Biochemist: The target is a DRBM domain-containing protein from Suillineae: MPPSEHYRMGLNNLLQRRYGAGAANHLRWESFRTGTDHFPTWTFIAYVDGFEYGRGCGRDQGTAKEVAAEGTLSQLRRQWGHLF

The starting antibody Fv, numbered sequentially along each chain, is: VH: EVQLQQSGPELVQPGASVKISCKTSGYSADEDSIHWVKQSHGKSLEWIGGIIYLLGITSYKQSFKDKATLTVDKSSSTAYMELNSLTSEDSAVYYCATSLLAYWGQGTLVTVSA VL: DILLTQSPAILSVSPGERVSFSCRASQSVSSSLHWFQQRINGSPRLLIEYATTLASGIPSRFSGSGSGTDFTLTINSVESEDIADYYCQQRYRSVSTFGSGTKLEIK

The two are predicted to dock like this:
């Protein structure tokens, strides 16, 4: 089982390498819950500079956010891979 | 340094389509995105959408999702915006700009007349 | 969408005066509020990014302040070349929006 913030840490690290001190200004999260209180589905969406790079679902917020972070990190590595 | 050169003015009939180009030089679109902005005469700026050059990922303002189509041609470092089903309300100057809006094209005047 | 309200619509001042432009957001945009200048027949020009940071090549007479919902652009001593329209823009949400603009006139 990966660490609870493995992909989020990787994503934040990549953004720091790309943007430096201003990295936090470039990433925004959106979330919502569907389903029932007993069987919730959380959705997290990552936006980098206003573009949706990834989204994820899970029974808890941390799981959903990690899936979204994984997809986002993958896309950013494709976009910026030639820079690093 | 960084320059964004847009295609020239367009005079078109209602119902037609137009495709505006935005060629970049001195700036690698592979690293970034191109954004499009509308300015009707005497009015404010309105963000239309943007495109991630390398990935083709787009983002549109909802009101423009059925009006505008954004594409890129990587081999020529050129971004495009196609506007369809033109009406007089689409008459405006259209700008392209880099992702941080630090560098702007010169604008393309589109005039829709019967 | 986040509505940006700029006031006043027109500012008329003499050279050397201090002038301030107001931009109010309908909901918090944190510090993701940016200011642009557009001279007649020109393209927009970035002045201030992230509420307070002066863009490259912009004279120090320009400054920005604010966070959340209330933002101000200030020119501490207006020059004739500052005749232009001034716009605020938010990039806090995926759908970016601009204010309606404030026209600066020099007497």
């Amino acid at each position: 089982m990966p660490p609870s913030e493995h992909y989020r840490m990787g994503l934040n690290n990549l953004l720091q390498r790309r943007y430096g001190a201003g990295a936090a200004n470039h990433l925004r999260w959106e979330s919502f819950r569907t389903g029932t209180d007993h069987f919730p589905t959380w959705t997290f969406i990552a936006y980098v500079d206003g573009f949706e790079y990834g989204r994820g679902c899970g029974r808890d917020q941390g799981t959903a956010k990690e899936v979204a972070a994984e997809g986002t990190l993958s896309q950013l590595r494709r976009q910026w891979g030639h820079l690093f | 340094e960084v320059q964004l050169q847009q295609s020239g003015p367009e005079l078109v009939q209602p119902g037609a389509s137009v495709k505006i180009s935005c060629k970049t030089s001195g700036y690698s679109a592979d690293e970034d995105s191109i954004h499009w902005v509308k300015q009707s005469h005497g009015k404010s700026l309105e963000w239309i959408g943007g495109i991630i050059y390398l990935l083709g990922i787009t983002s549109y303002k909802q009101s423009f999702k059925d009006k505008a189509t954004l594409t890129v041609d990587k081999s020529s470092s050129t971004a495009y915006m196609e506007l369809n089903s033109l009406t007089s309300e689409d008459s405006a100057v259209y700008y392209c700009a880099t992702s941080l809006l630090a560098y702007w094209g010169q604008g393309t005047l589109v005039t829709v007349s019967a | 969408d986040i509505l940006l309200t700029q006031s006043p619509a027109i500012l008329s001042v003499s050279p050397g005066e201090r002038v301030s432009f107001s931009c109010r957001a309908s909901q918090s945009v944190s510090s993701s509020l940016h200011w642009f200048q557009q001279r007649i027949n020109g393209s927009p020009r970035l002045l201030i990014e992230y509420a307070t940071t002066l863009a490259s090549g912009i004279p120090s007479r320009f400054s920005g302040s604010g966070s959340g919902t209330d933002f101000t652009l200030t020119i501490n001593s207006v020059e004739s070349e500052d005749i232009a329209d001034y716009y605020c823009q938010q990039r806090y949400r995926s759908v970016s929006t601009f204010g309606s603009g404030t026209k600066l006139e020099i007497k």

Structural biologist: All the structures and binding effects we discuss are computed predictions, with no laboratory measurement behind them.

Biochemist: What do H:E31Y and H:G50R do?

Structural biologist: Together they are predicted to diminish binding. In CDR-H1, H:Glu31 only grazes the target, and tyrosine finds no lasting partner. In CDR-H2, H:Arg50 hydrogen-bonds to the backbone of target Asp49 and lies against Phe51. The pose shifts, however, and despite new light-chain hydrogen bonds, H:Ser33 and H:His35 lose target Phe51 while H:Leu55 loses Tyr53. Arginine may be too bulky for the space glycine leaves.

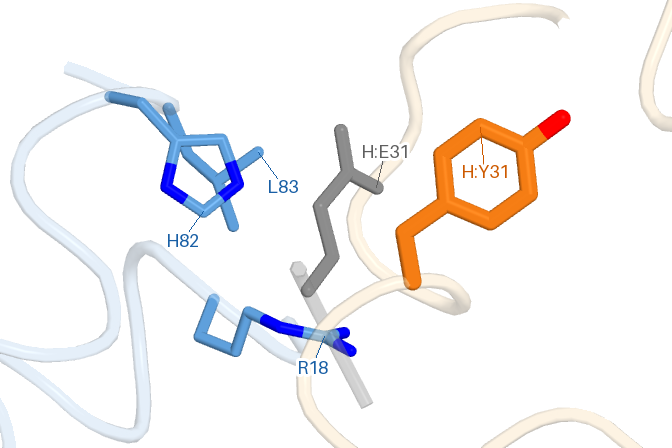
H:E31Y near target Arg18, His82 and Leu83, with the old side chain gray, the new one orange and target residues blue. These views use one predicted model apiece and draw its polar contacts as dashes; the text follows the consensus of the predictions, so the two can differ.

Biochemist: How about H:I57E with L:Y92E?

Structural biologist: Expected affinity is sharply reduced, and no reliable complex emerges. In the baseline, H:Ile57 rests on the target's aromatic strand residues Phe51 and Tyr53, while L:Tyr92 in CDR-L3 makes a backbone hydrogen bond to target Arg28. Burying a carboxylate against those rings is probably costly, though either mutation could be responsible.

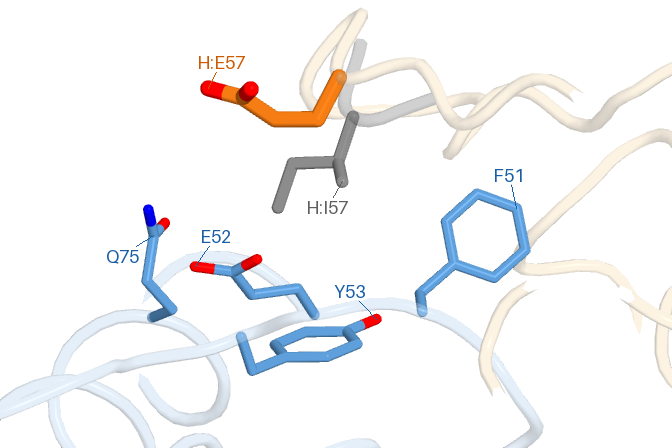
H:I57E beside target Phe51, Glu52, Tyr53 and Gln75.

Biochemist: And H:I52M with L:Y92R?

Structural biologist: This variant is predicted to diminish binding greatly. H:Ile52 in CDR-H2 spans target Phe51, Tyr53 and Gln79, but methionine keeps only Phe51, and H:Leu55 also slips off Tyr53. L:Arg92 loses the backbone bond to target Arg28 and merely brushes it. Poorer aromatic packing and repulsion between the arginines could both contribute.

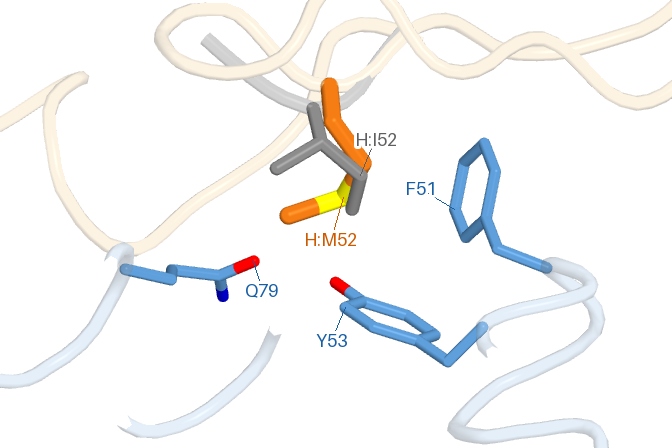
H:I52M with target Phe51, Tyr53 and Gln79.

Biochemist: What follows from H:I52D and H:L55N?

Structural biologist: A steep reduction in affinity is expected, with no trustworthy placement of the antibody. Baseline H:Leu55 covers target Tyr53 and the helix residues Gln75, Arg78 and Gln79, alongside H:Ile52. Shorter, polar replacements presumably remove the hydrophobic cover from this patch.

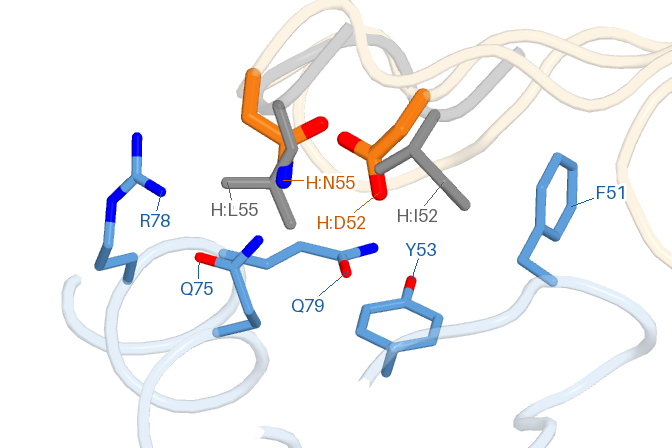
H:I52D and H:L55N laid onto the earlier pose, with target Phe51, Tyr53, Gln75, Arg78 and Gln79.

Biochemist: Where do H:E31R and H:I52V take us?

Structural biologist: They are predicted to boost binding, and both enter the baseline. Where glutamate made only glancing contact, H:Arg31 forms a backbone hydrogen bond to target Gln79 and leans on Leu83. H:Val52 gives up Gln79 but retains Phe51 and Tyr53. Valine seems sufficient for the rings while CDR-H1 engages the helix end, although the credit is shared.

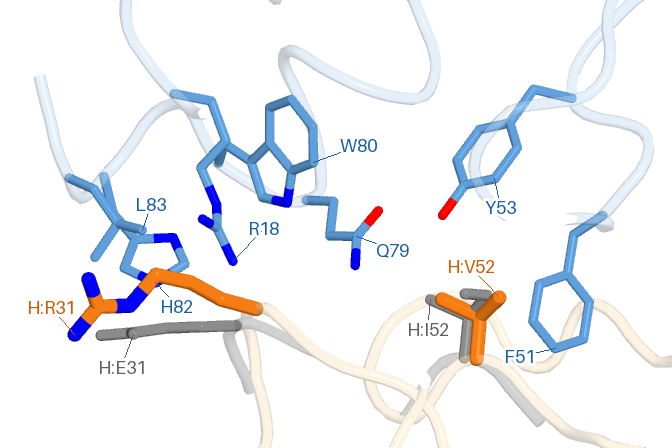
H:E31R and H:I52V with target Phe51, Tyr53, Gln79, Trp80 and Leu83.

Biochemist: What happens with H:S33L and H:V52T?

Structural biologist: Predicted binding is much diminished. Both new residues keep their predecessors' contacts, and CDR-H1 gains backbone hydrogen bonds to target Arg18 and Gln79. Yet H:His35 loses Phe51 and H:Leu55 loses Tyr53. Leucine may crowd its neighbors, or threonine's hydroxyl may sit poorly where valine had a methyl group.

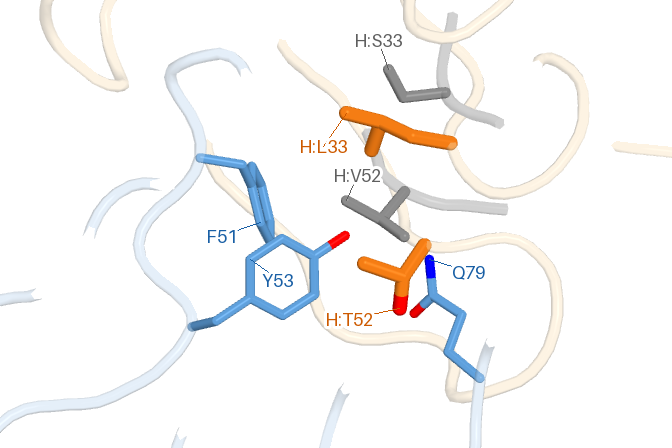
H:S33L and H:V52T around target Phe51, Tyr53 and Gln79.

Biochemist: How does H:V52W fare with H:L55Q?

Structural biologist: The pair is expected to reduce affinity severely, and the binding mode becomes uncertain. Tryptophan probably overfills valine's space against target Phe51 and Tyr53, while glutamine puts a polar amide where leucine covered Tyr53 and the helix.

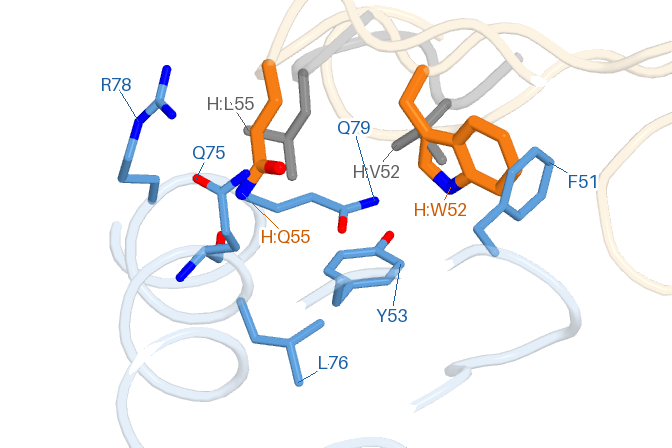
H:V52W and H:L55Q superposed on the earlier pose, near target Phe51, Tyr53, Gln75, Arg78 and Gln79.

Biochemist: What about H:D30E and L:S30N?

Structural biologist: Predicted binding is essentially unchanged, so the baseline stays. H:Asp30 skims target Gln79 and His82, and glutamate skims only Gln79. Neither serine nor asparagine at L:30, in CDR-L1, touches the target consistently. These conservative swaps apparently lie too far out to matter.

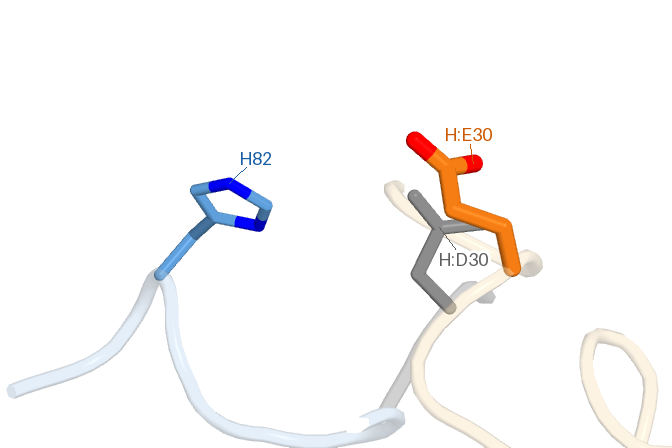
H:D30E near target His82.

Biochemist: And H:R31T together with H:G50K?

Structural biologist: That is predicted to diminish binding drastically, leaving no dependable structure. The variant removes the arginine that met target Gln79 and Leu83, and adds a long, charged side chain beside Phe51. As with arginine at H:50, crowding is plausible, but the effect isn't isolated.

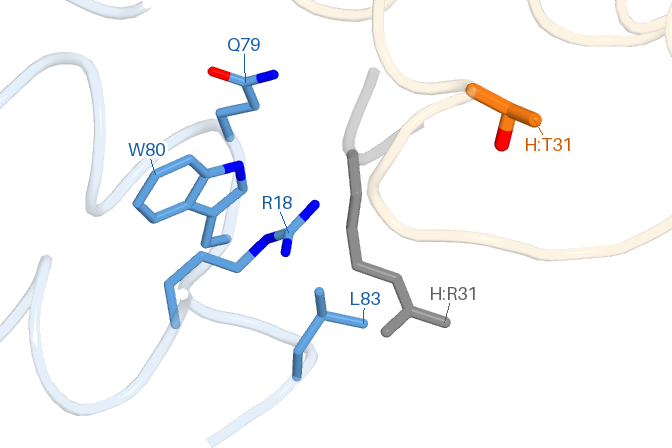
H:R31T placed on the earlier pose, with target Arg18, Gln79, Trp80 and Leu83.

Biochemist: What comes of H:V52Q and H:L54D?

Structural biologist: They are expected to reduce affinity. H:Gln52 keeps target Phe51 and hydrogen-bonds to Gln79, but lets go of Tyr53. H:Leu54 had rested against Gln79, which aspartate scarcely reaches. Even with an added backbone bond from H:Ala29 to target Arg18, the polar gains seem not to repay the lost packing.

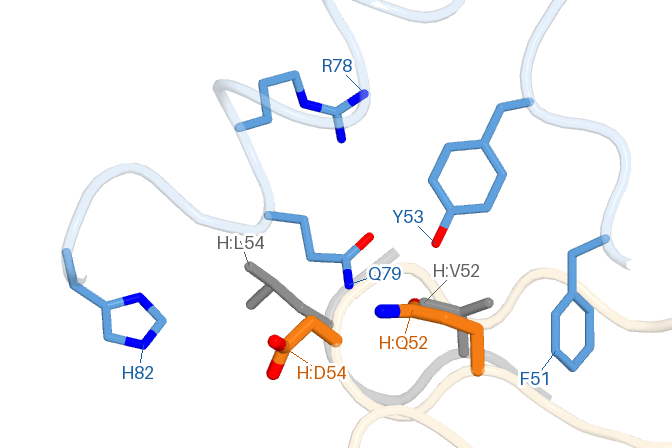
H:V52Q and H:L54D with target Phe51, Tyr53, Arg78, Gln79 and His82.

Biochemist: In CDR-L3, what do L:R93T and L:S94P do?

Structural biologist: Affinity is expected to be enhanced, and both mutations are carried forward. L:Arg93 forms a salt bridge with target Glu30 in the baseline, whereas threonine has no stable contact. L:Pro94 sits against target Tyr47, as serine did. The contacts don't explain the gain. Proline might stiffen the loop, or threonine might relieve the repulsion from target Arg28 suggested by the starting model.

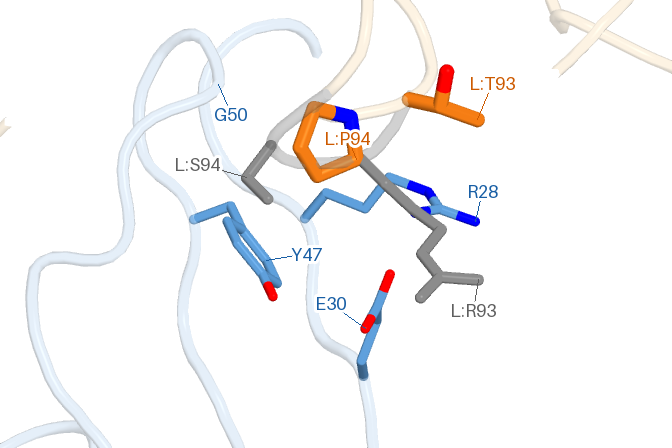
L:R93T and L:S94P with target Arg28, Glu30, Tyr47 and Gly50.

Biochemist: What is the effect of L:Y50L and L:Y92L?

Structural biologist: This combination is predicted to diminish binding. L:Tyr50 in CDR-L2 lies against target Asn25, and L:Tyr92 against Arg28, but the leucines hardly reach either. H:Leu55 also loses Gln79, though the heavy chain gains hydrogen bonds to target His82 and Gly50. The tyrosines' length and flat faces probably suit these polar partners better.

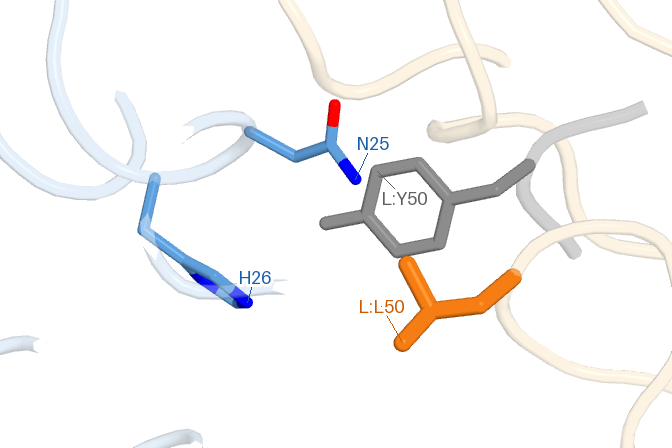
L:Y50L beside target Asn25 and His26.

Biochemist: And if the mutations are H:L55S and H:S59Y?

Structural biologist: Reduced affinity is expected. Serine abandons leucine's broad contact, retaining just a trace of target Gln75. H:Tyr59 keeps Phe51 and adds a hydrogen bond to the backbone of target Glu52. The antibody shifts and finds other contacts, but H:Ile57 comes off both Phe51 and Tyr53, which likely outweighs them.

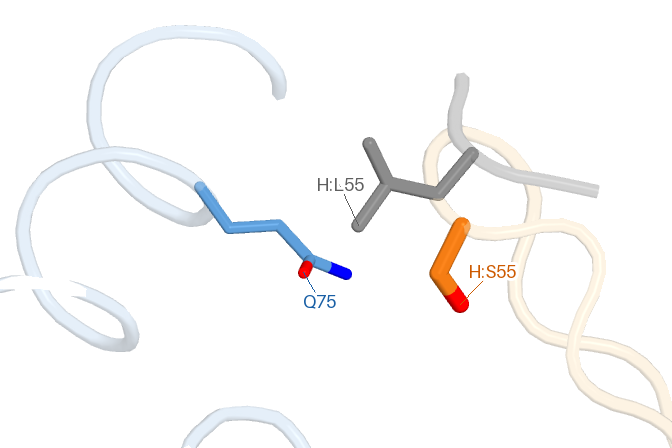
H:L55S near target Gln75, with the old binder laid onto the new pose.

Biochemist: How do H:I51P and H:V52G turn out?

Structural biologist: They are predicted to diminish binding heavily, and no credible docked arrangement remains. H:Ile51 has little target contact, so proline would more likely act by distorting the base of CDR-H2. Glycine removes the side chain resting on target Phe51 and may loosen the loop.

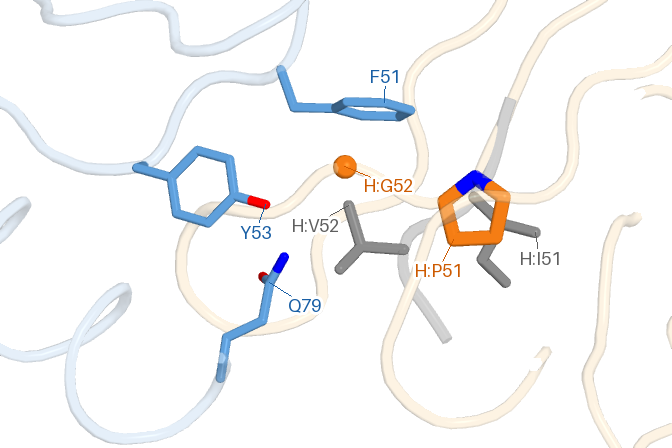
H:I51P and H:V52G overlaid on the earlier pose, with target Phe51, Tyr53 and Gln79.

Biochemist: What about H:V52L with L:S31K?

Structural biologist: The variant is expected to reduce affinity. H:Leu52 touches target Phe51 and Tyr53, where valine in the current baseline touches only Phe51, but H:Ile57 loses Tyr53. L:Lys31 drops serine's faint contact with target Asn25. Small gains appear at target Leu83 and His26, so the contacts are inconclusive; leucine may displace its neighbor.

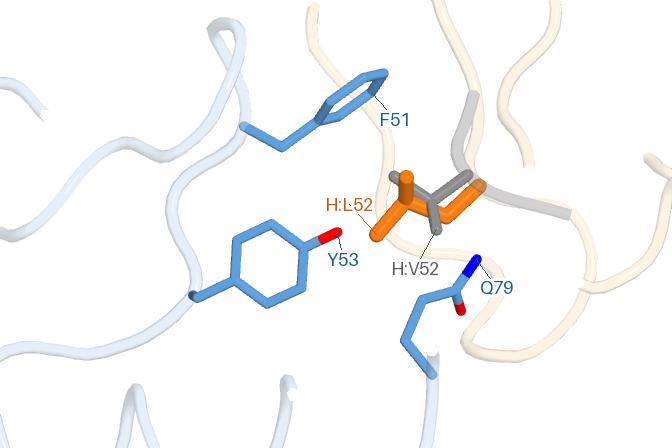
H:V52L with target Phe51, Tyr53 and Gln79.

Biochemist: What do H:R31H and H:S33N bring?

Structural biologist: They are predicted to boost binding, and both join the baseline. H:Arg31 no longer holds a steady contact by this stage. Histidine hydrogen-bonds through its backbone to target Gln79 and Trp80, bonds to the Gln79 backbone, and nestles against His82 and Leu83. H:Asn33 keeps serine's Phe51 contact and adds a hydrogen bond to Gln79, while H:Leu100 in CDR-H3 moves from target His26 to Asp49. Together, the mutations appear to secure the helix end without sacrificing aromatic packing.

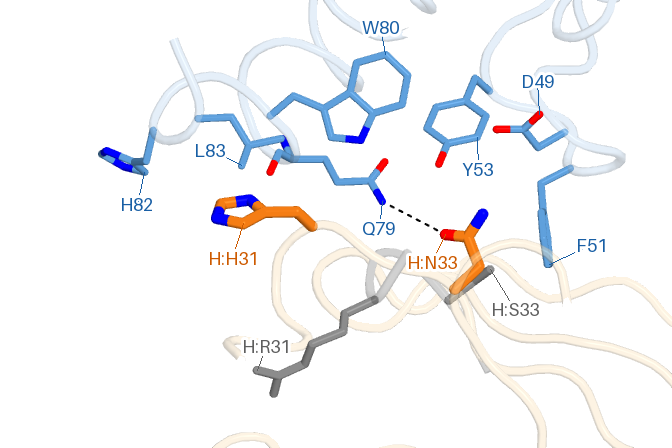
H:R31H and H:S33N with target Phe51, Gln79, Trp80, His82 and Leu83, the old binder laid onto the new pose.

Biochemist: And H:D30N with L:Y50L?

Structural biologist: Binding is predicted to diminish. H:Asn30 grazes target Gln79, just as aspartate does. L:Leu50 keeps Asn25 but loses tyrosine's contact with His26, and H:Leu100 returns from Asp49 to His26. H:His31 also loses its backbone bond to Gln79, and H:Leu54 its packing there. Both variants containing L:Y50L fall behind, which suggests the ring matters, though neither tests it alone.

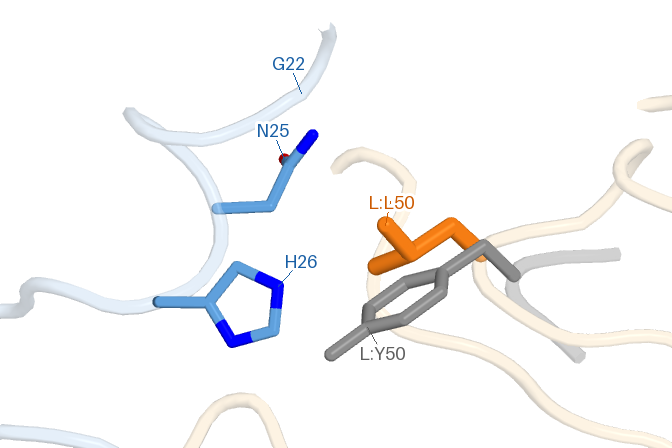
L:Y50L near target Gly22, Asn25 and His26.

Biochemist: Which design comes out best overall?

Structural biologist: The one carrying H:E31H, H:S33N, H:I52V, L:R93T and L:S94P. It is expected to enhance affinity greatly over the start, and its interface is modelled with confidence. Its sequence is: VH: EVQLQQSGPELVQPGASVKISCKTSGYSADHDNIHWVKQSHGKSLEWIGGIVYLLGITSYKQSFKDKATLTVDKSSSTAYMELNSLTSEDSAVYYCATSLLAYWGQGTLVTVSA VL: DILLTQSPAILSVSPGERVSFSCRASQSVSSSLHWFQQRINGSPRLLIEYATTLASGIPSRFSGSGSGTDFTLTINSVESEDIADYYCQQRYTPVSTFGSGTKLEIK

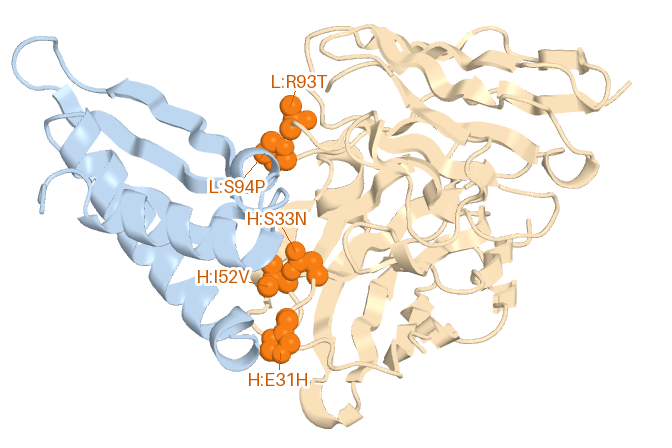
The final complex, with the target pale blue, the binder pale orange and side chains that differ from the start as orange spheres.

Biochemist: So what does this target want from a binder?

Structural biologist: The predictions favor hydrophobic cover over target Phe51, Tyr53 and the adjoining helix: compact valine at H:52, leucines at H:54 and H:55, and isoleucine at H:57. H:His35 and H:Ser59 flank Phe51, with glycine leaving room at H:50. At the helix end, from Gln79 to Leu83, they favor residues that both pack and hydrogen-bond, namely H:His31 and H:Asn33. In the light chain, they favor tyrosine at L:50 for target Asn25 and His26, tyrosine at L:92 for Arg28, and L:Thr93 with L:Pro94, the proline against Tyr47.

Because the mutations come in pairs, individual preferences remain inferences. Still, the predictions argue against charged or polar replacements for the hydrophobic CDR-H2 residues, long basic side chains at H:50, and swapping those tyrosines for leucine. Above all, they disfavor gaining a hydrogen bond at the expense of packing against Phe51 and Tyr53.